# Substitutions in an antibody Fv against a PqqD family protein

The target was a PqqD family protein from the Bacillus cereus group.

Target sequence: MIIRQNDMVSSTIHDEEVVLLDMSKEIYYGLEGATMLLWNELSDGPVDTIKILEKWKSKYDHSEEEVEHIFSQSLHELTSRDLVVIDT

Starting Fv, numbered sequentially along each chain: VH: EVQLVQSGAEVKKPGSSVKVSCKASGGTFSSYIISWVRQAPGQGLEWMGGYFPGLGITNYAQKFQGRVTITADESTSTAYMELSSLRSEDTAVYYCAREEFHKHLTKYVRSLYILYWGQGTLVTVSS VL: DIQMTQSPSSLSASVGDRVTITCRASQSIETNVNWYQQKPGKAPKLLIYDASNLQSGVPSRFSGSGSGTDFTLTISSLQPEDFATYYCQQSLTIRVTFGQGTKLEIK

Modelled complex:
């Protein structure tokens, strides 16, 4: 699936975390760890989740099952808050 | 060490303005949200507004919109709250407070809490 | 704005009692609630963050629970130093709101 950052979200980097402001909901979020990494994968526009997942499987010294779980959890955390949007 | 040191108590007349300072030490000033919270005698906590230097965003509570101005001087790490057109019901202790993202061991999407408060500044409005 | 309705507004209890304070949000805030203790003449002190997490240095007799709209602060065995006013605060939106407070008096 193709995913992208929500256009109504401003971001800035502080002390190894990403701070988000959702301007439509007026909510601040702090991202760290896998959610920060996933957010940053989308900095240059929409990306296919398959490509991100393949990148993570090759980059991290974890089983493919562990990487898939971490990725799926991170994606759910961002999409459930409308911080990341699914384009199809 | 994180400290928020506020300016001293003030006595003001109705119709005047007050400007309270809050000098922050410890950490990077642009990394945190500085909020202003007041408490009238015997009453609860009331958020007035906040400033986030990292995004350049200032927000005010609707009740204070048009009377409160929150500013900062990043070179001195000092935030200011100015309240105009003072009335007797503005008599309160005014706190500055630093909002931070909590450090949750099992969550990577975090929300804010207030860990550090200034000592409070009593503003008395009397005729 | 999200309103936080706290109850009771005051209560009296004896040392050793289990005390429960509740807070209700006007809309779902998930777990985005913090609890503060305030003693007379002092700034508030963070007790519980994100509904259920105990802040460092806070005694284990304090606990928090809830999600959605209904939240609870519990003191399992009340101590004399727990005389204070307690506030909930929603942490979902940038427009911070507090409950009106619960004054806890020790008999």
């Amino acid at each position: 699936m193709i995913i992208r950052q929500n256009d109504m979200v401003s971001s800035t980097i502080h002390d190894e975390e990403v701070v988000l402001l959702d301007m439509s909901k007026e909510i601040y979020y702090g991202l760290e760890g896998a959610t920060m990494l996933l957010w940053n994968e989308l900095s240059d526009g929409p990306v296919d989740t398959i490509k991100i997942l393949e990148k993570w499987k090759s980059k991290y010294d974890h089983s493919e099952e562990e990487v898939e779980h971490i990725f799926s959890q991170s994606l759910h955390e961002l999409t459930s808050r409308d911080l990341v949007v699914i384009d199809t | 060490e994180v400290q928020l040191v506020q300016s001293g108590a003030e006595v003001k007349k109705p119709g005047s303005s007050v400007k309270v300072s809050c000098k922050a030490s410890g950490g990077t000033f642009s990394s945190y949200i500085i909020s202003w919270v007041r408490q009238a005698p015997g009453q609860g906590l009331e958020w007035m507004g906040g400033y986030f230097p990292g995004l350049g965003i200032t927000n005010y509570a609707q009740k204070f919109q048009g009377r409160v101005t929150i500013t900062a001087d990043e070179s001195t790490s000092t935030a200011y709250m100015e309240l105009s057109s003072l009335r007797s019901e503005d008599t309160a202790v005014y706190y500055c407070a630093r909002e931070e993202f909590h450090k949750h061991l099992t969550k990577y999407v975090r929300s804010l809490y207030i860990l550090y408060w200034g000592q409070g500044t009593l503003v008395t409005v009397s005729s | 704005d999200i309103q936080m309705t706290q109850s009771p507004s005051s209560l009296s209890a004896s040392v050793g009692d289990r005390v429960t304070i509740t807070c209700r949000a006007s809309q779902s805030i998930e777990t985005n609630v913090n609890w503060y203790q305030q003693k007379p003449g002092k700034a508030p002190k963070l007790l519980i963050y994100d509904a259920s997490n105990l802040q460092s240095g806070v005694p284990s007799r304090f606990s928090g629970s809830g999600s959605g709209t209904d939240f609870t602060l519990t003191i399992s065995s009340l101590q004399p130093e727990d005389f204070a006013t307690y506030y909930c605060q929603q942490s979902l939106t940038i427009r911070v709101t507090f409950g009106q407070g619960t004054k806890l008096e020790i008999k």

All structures and binding outcomes described here were computed, and none was measured.

## Design 1: H:phenylalanine 52 and H:tyrosine 108 to leucine

Leucine replaced both H:Phe52 and H:Tyr108 (H: and L: mark the antibody's heavy and light chains, and target residues have no prefix). H:Phe52, in CDR-H2, had rested on Thr12, Val19 and Tyr28. H:Tyr108, in CDR-H3, had touched Thr35 and made backbone hydrogen bonds to it and Glu32.

Predicted affinity was essentially unchanged, so the starting Fv remained the parent. H:Leu52 reached only Tyr28, while H:Leu108 kept Thr35, lost Glu32 and met Gln73 and Glu77. One substitution could have masked the other.

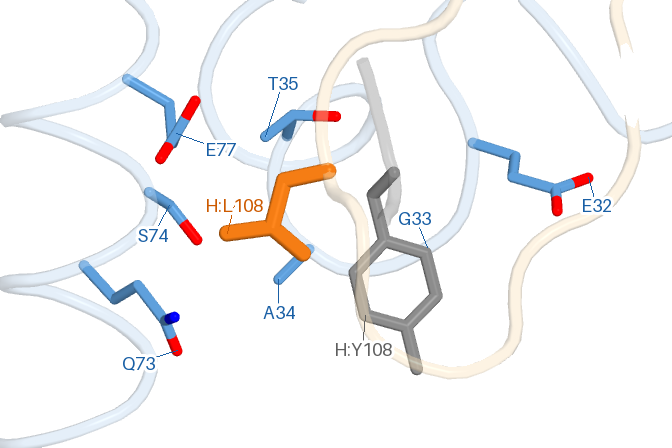
H:Tyr108 to leucine near Glu32, Thr35 and Glu77, with the old side chain gray, the new one orange and target residues blue. Throughout, dashed lines are the polar contacts of just the one model drawn; a bond that most other predictions lack is treated as absent in the text.

## Design 2: H:phenylalanine 101 to glycine

Glycine replaced H:Phe101, a CDR-H3 residue that had covered Val19, Tyr28, Tyr29 and Gly30. The predicted loss was large. The complex could not be modelled with confidence, so I can only infer that the ring supplied important packing, or that glycine loosened the loop.

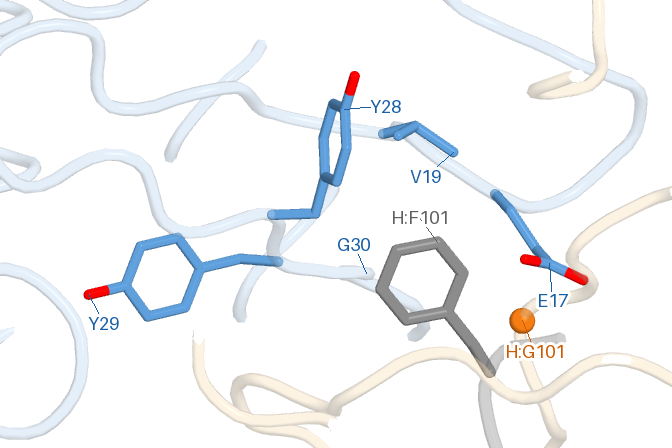
H:Phe101 to glycine, with Val19, Tyr28, Tyr29 and Gly30.

## Design 3: H:tyrosine 32 to asparagine, H:phenylalanine 101 to serine

The same ring over Val19 and Tyr28 became serine, while H:Tyr32 in CDR-H1, which had grazed Asp15, became asparagine. The pair was expected to reduce affinity, and again no reliable binding geometry emerged. Losing the ring was the likely common cause, although H:Asn32 may have contributed.

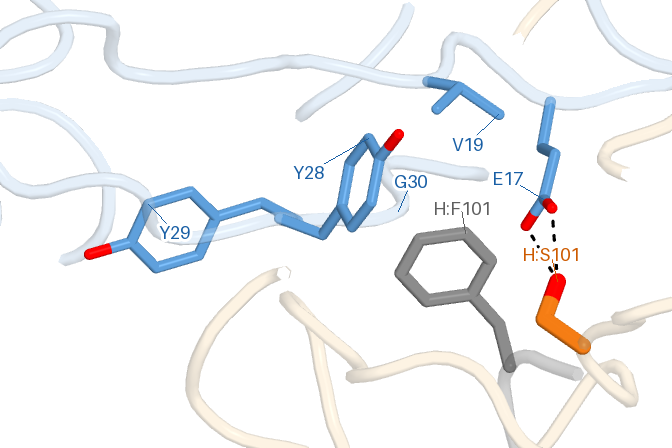
H:Phe101 to serine, with Glu17, Val19 and Tyr28.

## Design 4: H:tyrosine 108 to leucine

This time leucine replaced only H:Tyr108, the partner of Glu32 and Thr35. The result was a predicted gain, and the design became the parent.

The loop had shifted register along the target strand. H:Leu108 lay against Leu31 and Arg81 and took over the backbone hydrogen bond to Gly30 from H:Arg110, which now paired with Tyr28. Leucine probably suited the nonpolar surface formed by Leu31 and the stem of Arg81. In hindsight, H:Leu52 appeared to have cancelled this benefit in design 1.

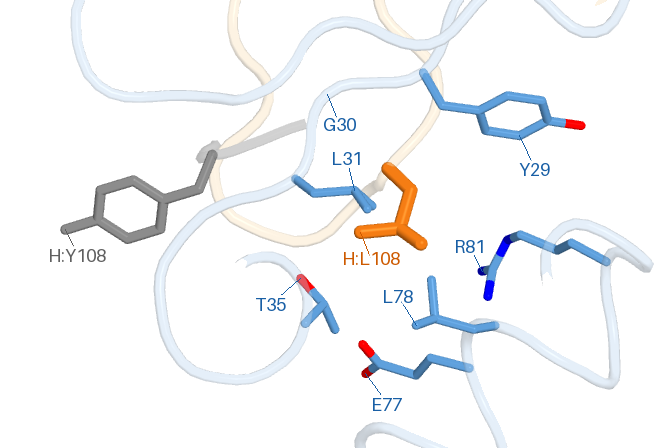
H:Tyr108 to leucine near Gly30, Leu31 and Arg81, with the old binder superimposed on the new pose.

## Design 5: H:leucine 108 to isoleucine

H:Leu108, seated against Leu31 and Arg81, became its beta-branched isomer. Modelled affinity held steady, and leucine stayed. Isoleucine preserved those contacts and the Gly30 bond and also touched Tyr29 and Glu77, while H:Val109 lost Ile27. The site seemed to accept either aliphatic shape.

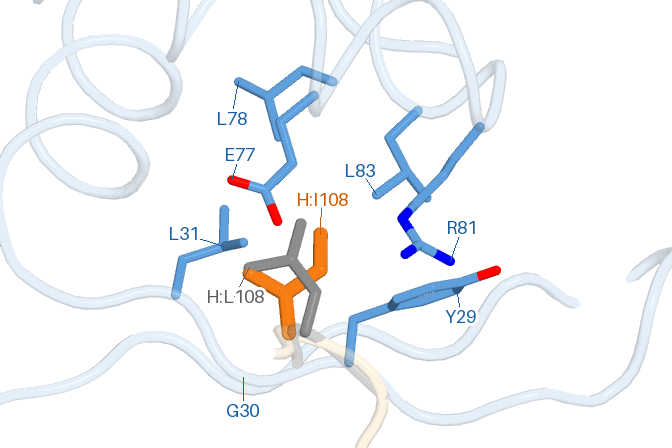
H:Leu108 to isoleucine among Tyr29, Leu31, Glu77 and Arg81.

## Design 6: H:arginine 110 to leucine

Leucine replaced H:Arg110 in CDR-H3. The arginine had stretched along Tyr28, Tyr29 and Gly30, forming a salt bridge with Glu17 and a hydrogen bond to the Gly30 backbone. The substitution was expected to enhance affinity and was carried forward.

H:Leu110 gave up those polar side-chain interactions but kept the packing and the backbone pairing with Tyr28, and added Val19. H:Lys103 also met Glu32. Leucine probably covered this largely nonpolar patch without the cost of stripping water from a charge.

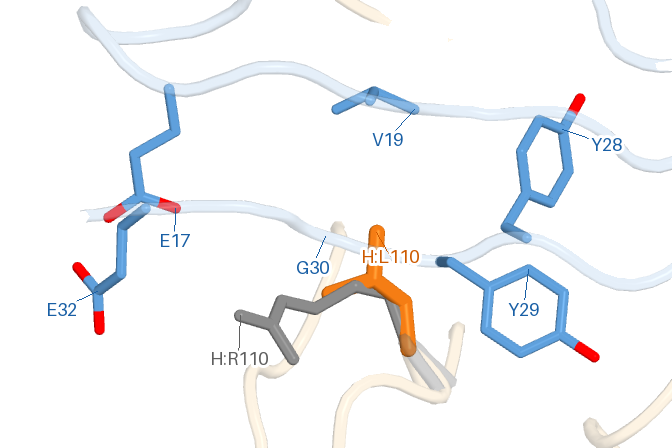
H:Arg110 to leucine, with Glu17, Val19, Tyr28 and Gly30.

## Design 7: H:leucine 110 to valine, H:leucine 112 to isoleucine

Two CDR-H3 leucines became beta-branched residues. H:Leu110 had spanned Val19 and Tyr28 through Gly30, and H:Leu112 had leaned on Tyr28. A predicted loss followed.

H:Val110 no longer reached Val19 or Gly30, whereas H:Ile112 still met Tyr28. New polar bonds from H:Lys103 to His14 and Glu17 did not compensate. Valine's shorter reach was a plausible cause, but neither substitution was tried alone.

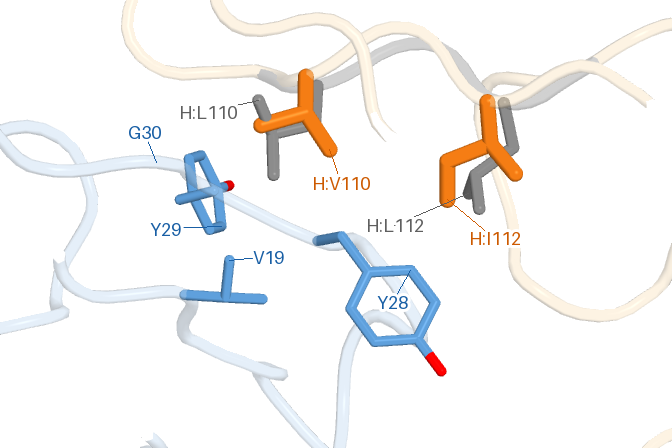
H:Leu110 to valine and H:Leu112 to isoleucine, with Val19, Tyr28, Tyr29 and Gly30.

## Design 8: H:phenylalanine 101 to tyrosine, H:leucine 108 to glycine

H:Phe101, which in this parent touched His14, Val19 and Tyr28, became tyrosine. H:Leu108, lying among Tyr29, Leu31, Glu77 and Arg81, became glycine. Together they were expected to reduce affinity sharply.

H:Tyr101 hydrogen-bonded to His14 but left Tyr28, and H:Gly108 retained only its backbone bond to Gly30. Emptying the site beside Leu31 probably hurt, although the tyrosine's share could not be separated out.

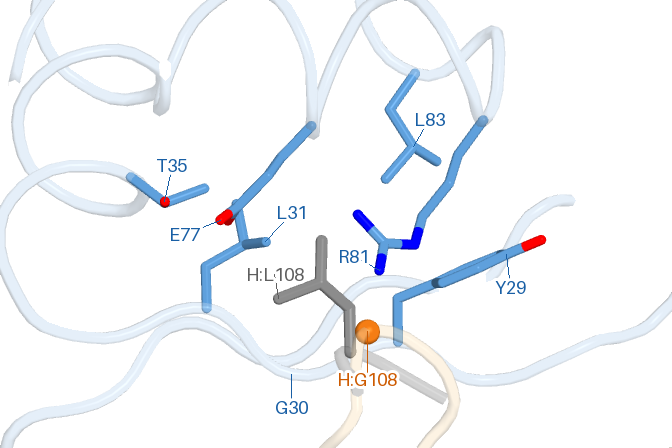
H:Leu108 to glycine, with Tyr29, Leu31, Glu77 and Arg81.

## Design 9: L:threonine 93 to phenylalanine, L:isoleucine 94 to arginine

These substitutions fell in CDR-L3. L:Thr93 had only skimmed Lys25, Glu26 and Ile27, while L:Ile94 had touched Glu26 and Tyr28 and paired with the Glu26 backbone. The combination gave a predicted gain and became the parent.

L:Phe93 settled on Ile27. L:Arg94 kept the isoleucine's contacts, extended to Leu21 and Met23, and formed a salt bridge with Glu26. Arginine's long stem and charged tip plausibly suited a nonpolar patch bordered by an acid, but either substitution could have driven the gain.

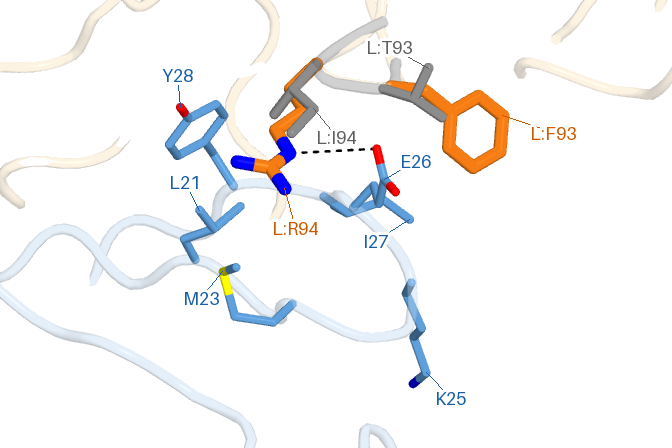
L:Thr93 to phenylalanine and L:Ile94 to arginine, with Leu21, Met23, Glu26 and Ile27.

## Design 10: H:valine 109 to leucine

H:Val109, in CDR-H3, had sat against Ile27 and Tyr29. Lengthening it to leucine was expected to reduce affinity. Despite its size, leucine made only glancing contact with Ile27, Tyr28 and Tyr29. Compact valine, which favors an extended backbone, may have fitted better alongside the target strand.

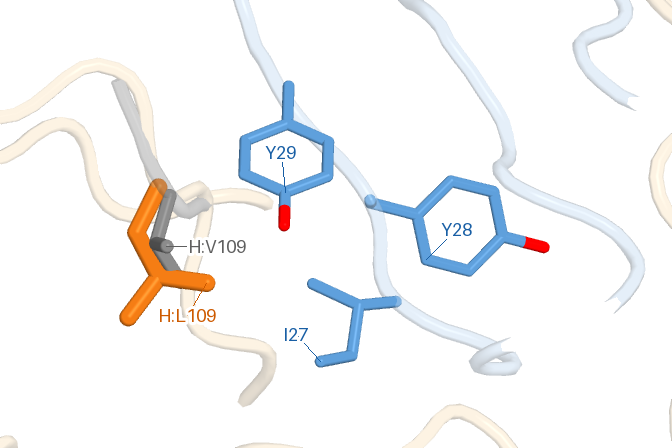
H:Val109 to leucine beside Ile27, Tyr28 and Tyr29.

## Design 11: H:leucine 55 to methionine

Methionine replaced H:Leu55, which had reached from CDR-H2 to Ser10, Ser11, Thr12 and Leu21. There was no appreciable predicted change, and the parent was kept. Methionine added Val19 and Leu20 to those contacts, but ordering a more flexible side chain may have offset the extra packing.

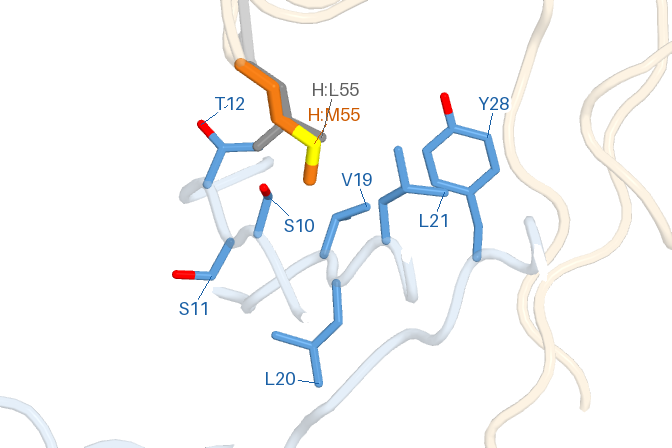
H:Leu55 to methionine, with Ser10, Thr12, Val19, Leu20 and Leu21.

## Design 12: L:leucine 92 to valine

L:Leu92, a CDR-L3 neighbor of Ile27, was shortened to valine. Computed affinity stayed level, and the substitution was not adopted. Valine merely brushed Glu26 and Ile27, suggesting that close packing here contributed little.

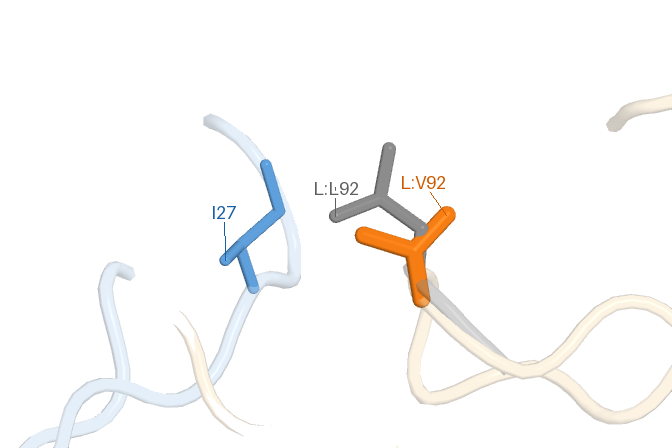
L:Leu92 to valine beside Ile27.

## Design 13: H:leucine 55 to methionine, L:leucine 92 to tyrosine

Methionine again replaced H:Leu55, over Ser10 through Thr12 and Leu21, while tyrosine replaced L:Leu92 on Ile27. The prediction was neutral, leaving the parent in place. Methionine reached Val19 and Leu20 as before, and tyrosine maintained the Ile27 contact. Both positions appeared tolerant.

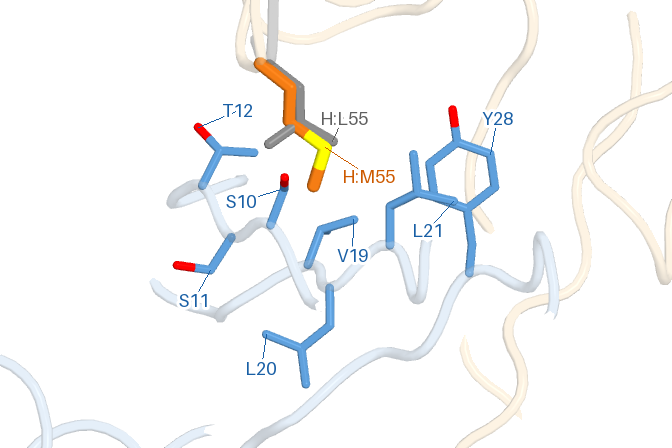
H:Leu55 to methionine, with Ser11, Thr12, Val19 and Leu21.

## Design 14: H:leucine 108 to phenylalanine

Phenylalanine replaced H:Leu108 among Tyr29, Leu31, Glu77 and Arg81. This brought a predicted loss. The Gly30 backbone bond survived, but the ring traded Tyr29 for Thr35. Taken with the tyrosine, isoleucine and glycine designs, this suggested a site best filled by a medium-sized aliphatic group.

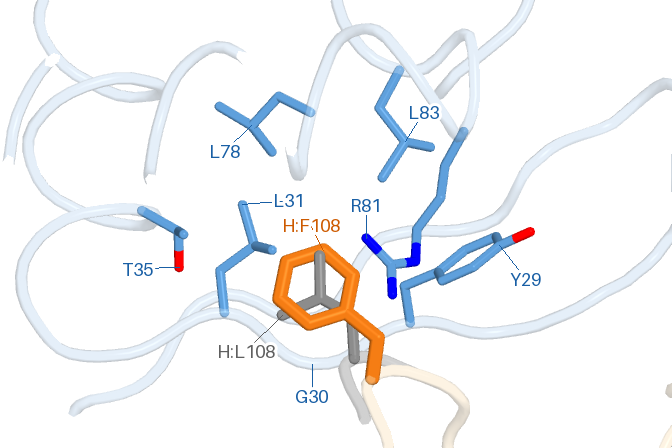
H:Leu108 to phenylalanine, with Tyr29, Leu31, Thr35 and Arg81.

## Design 15: H:lysine 107 to proline, L:phenylalanine 93 to threonine

H:Lys107 in CDR-H3, which had no persistent target contact, became proline, and L:Phe93, on Ile27, reverted to threonine. The design was expected to reduce affinity.

The proline backbone hydrogen-bonded to Arg81, but H:Leu108 exchanged Tyr29 for Thr35 and H:Val109 lost Ile27. L:Thr93 touched Glu26 in place of Ile27. Proline may have distorted the loop, the missing ring may have mattered, or both.

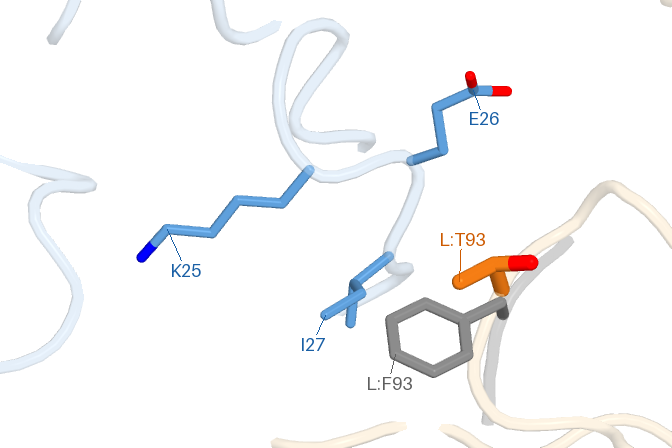
L:Phe93 to threonine, with Lys25, Glu26 and Ile27.

## Design 16: H:isoleucine 57 to phenylalanine

H:Ile57 in CDR-H2 had contacted Met23. With phenylalanine there, predicted affinity fell. The ring lay on Leu21 instead, an exchange of nonpolar partners that did not by itself explain the loss.

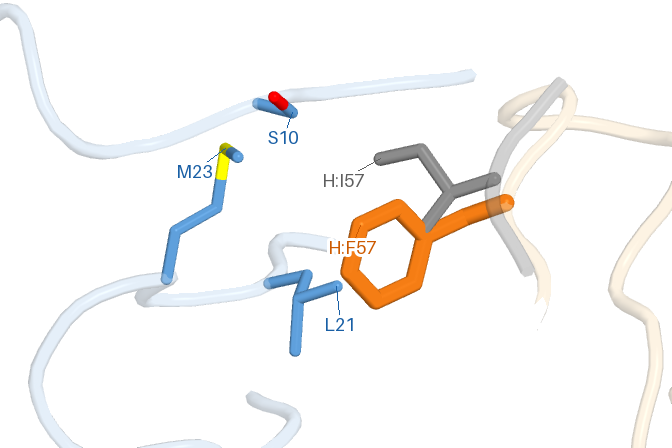
H:Ile57 to phenylalanine, with Ser10, Leu21 and Met23.

## Design 17: H:isoleucine 33 to tyrosine

Tyrosine replaced H:Ile33, which had pressed on Tyr28 from CDR-H1. A large predicted loss resulted. The new ring scarcely met Tyr28, and L:Arg94 lost both Leu21 and its salt bridge to Glu26. The space around Tyr28 was probably too crowded for the larger residue, which then disturbed the neighboring light chain.

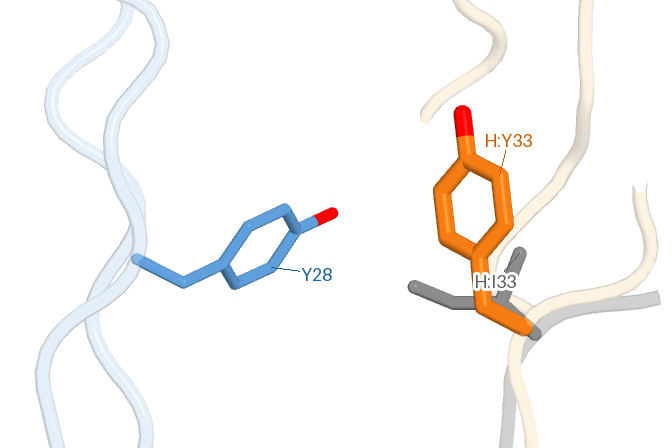
H:Ile33 to tyrosine beside Tyr28.

## The final design

The best overall was design 9, carrying H:tyrosine 108 to leucine, H:arginine 110 to leucine, L:threonine 93 to phenylalanine and L:isoleucine 94 to arginine. It showed a large predicted gain over the starting Fv, with a confidently modelled interface.

Final sequence: VH: EVQLVQSGAEVKKPGSSVKVSCKASGGTFSSYIISWVRQAPGQGLEWMGGYFPGLGITNYAQKFQGRVTITADESTSTAYMELSSLRSEDTAVYYCAREEFHKHLTKLVLSLYILYWGQGTLVTVSS VL: DIQMTQSPSSLSASVGDRVTITCRASQSIETNVNWYQQKPGKAPKLLIYDASNLQSGVPSRFSGSGSGTDFTLTISSLQPEDFATYYCQQSLFRRVTFGQGTKLEIK

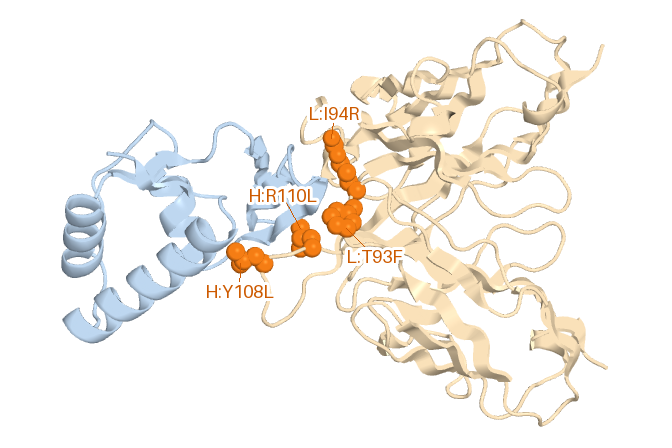
The final complex, with the target pale blue, the binder pale orange and the side chains that differ from the start as orange spheres.

## What this target wants from a binder

The predictions favored backbone pairing along the target's Glu26 to Gly30 strand, through L:Arg94, H:Leu110 and H:Leu108, supported by closely fitted side chains. They preferred leucine or isoleucine at H:108, valine at H:109 and leucine at H:110, even at the price of a salt bridge. Around Tyr28 they favored keeping H:Phe101, H:Ile33 and probably H:Phe52. In the light chain they favored, as a pair, an aromatic at L:93 on Ile27 and arginine at L:94 beside Glu26.

H:55 and L:92 tolerated the alternatives tried without benefit. The predictions argued against removing the H:101 ring, lengthening H:109, or putting aromatics at H:33, H:57 or H:108. Less directly, they also argued against shrinking H:108 or H:110. At these positions, a matching size and shape appeared to count for more than added bulk.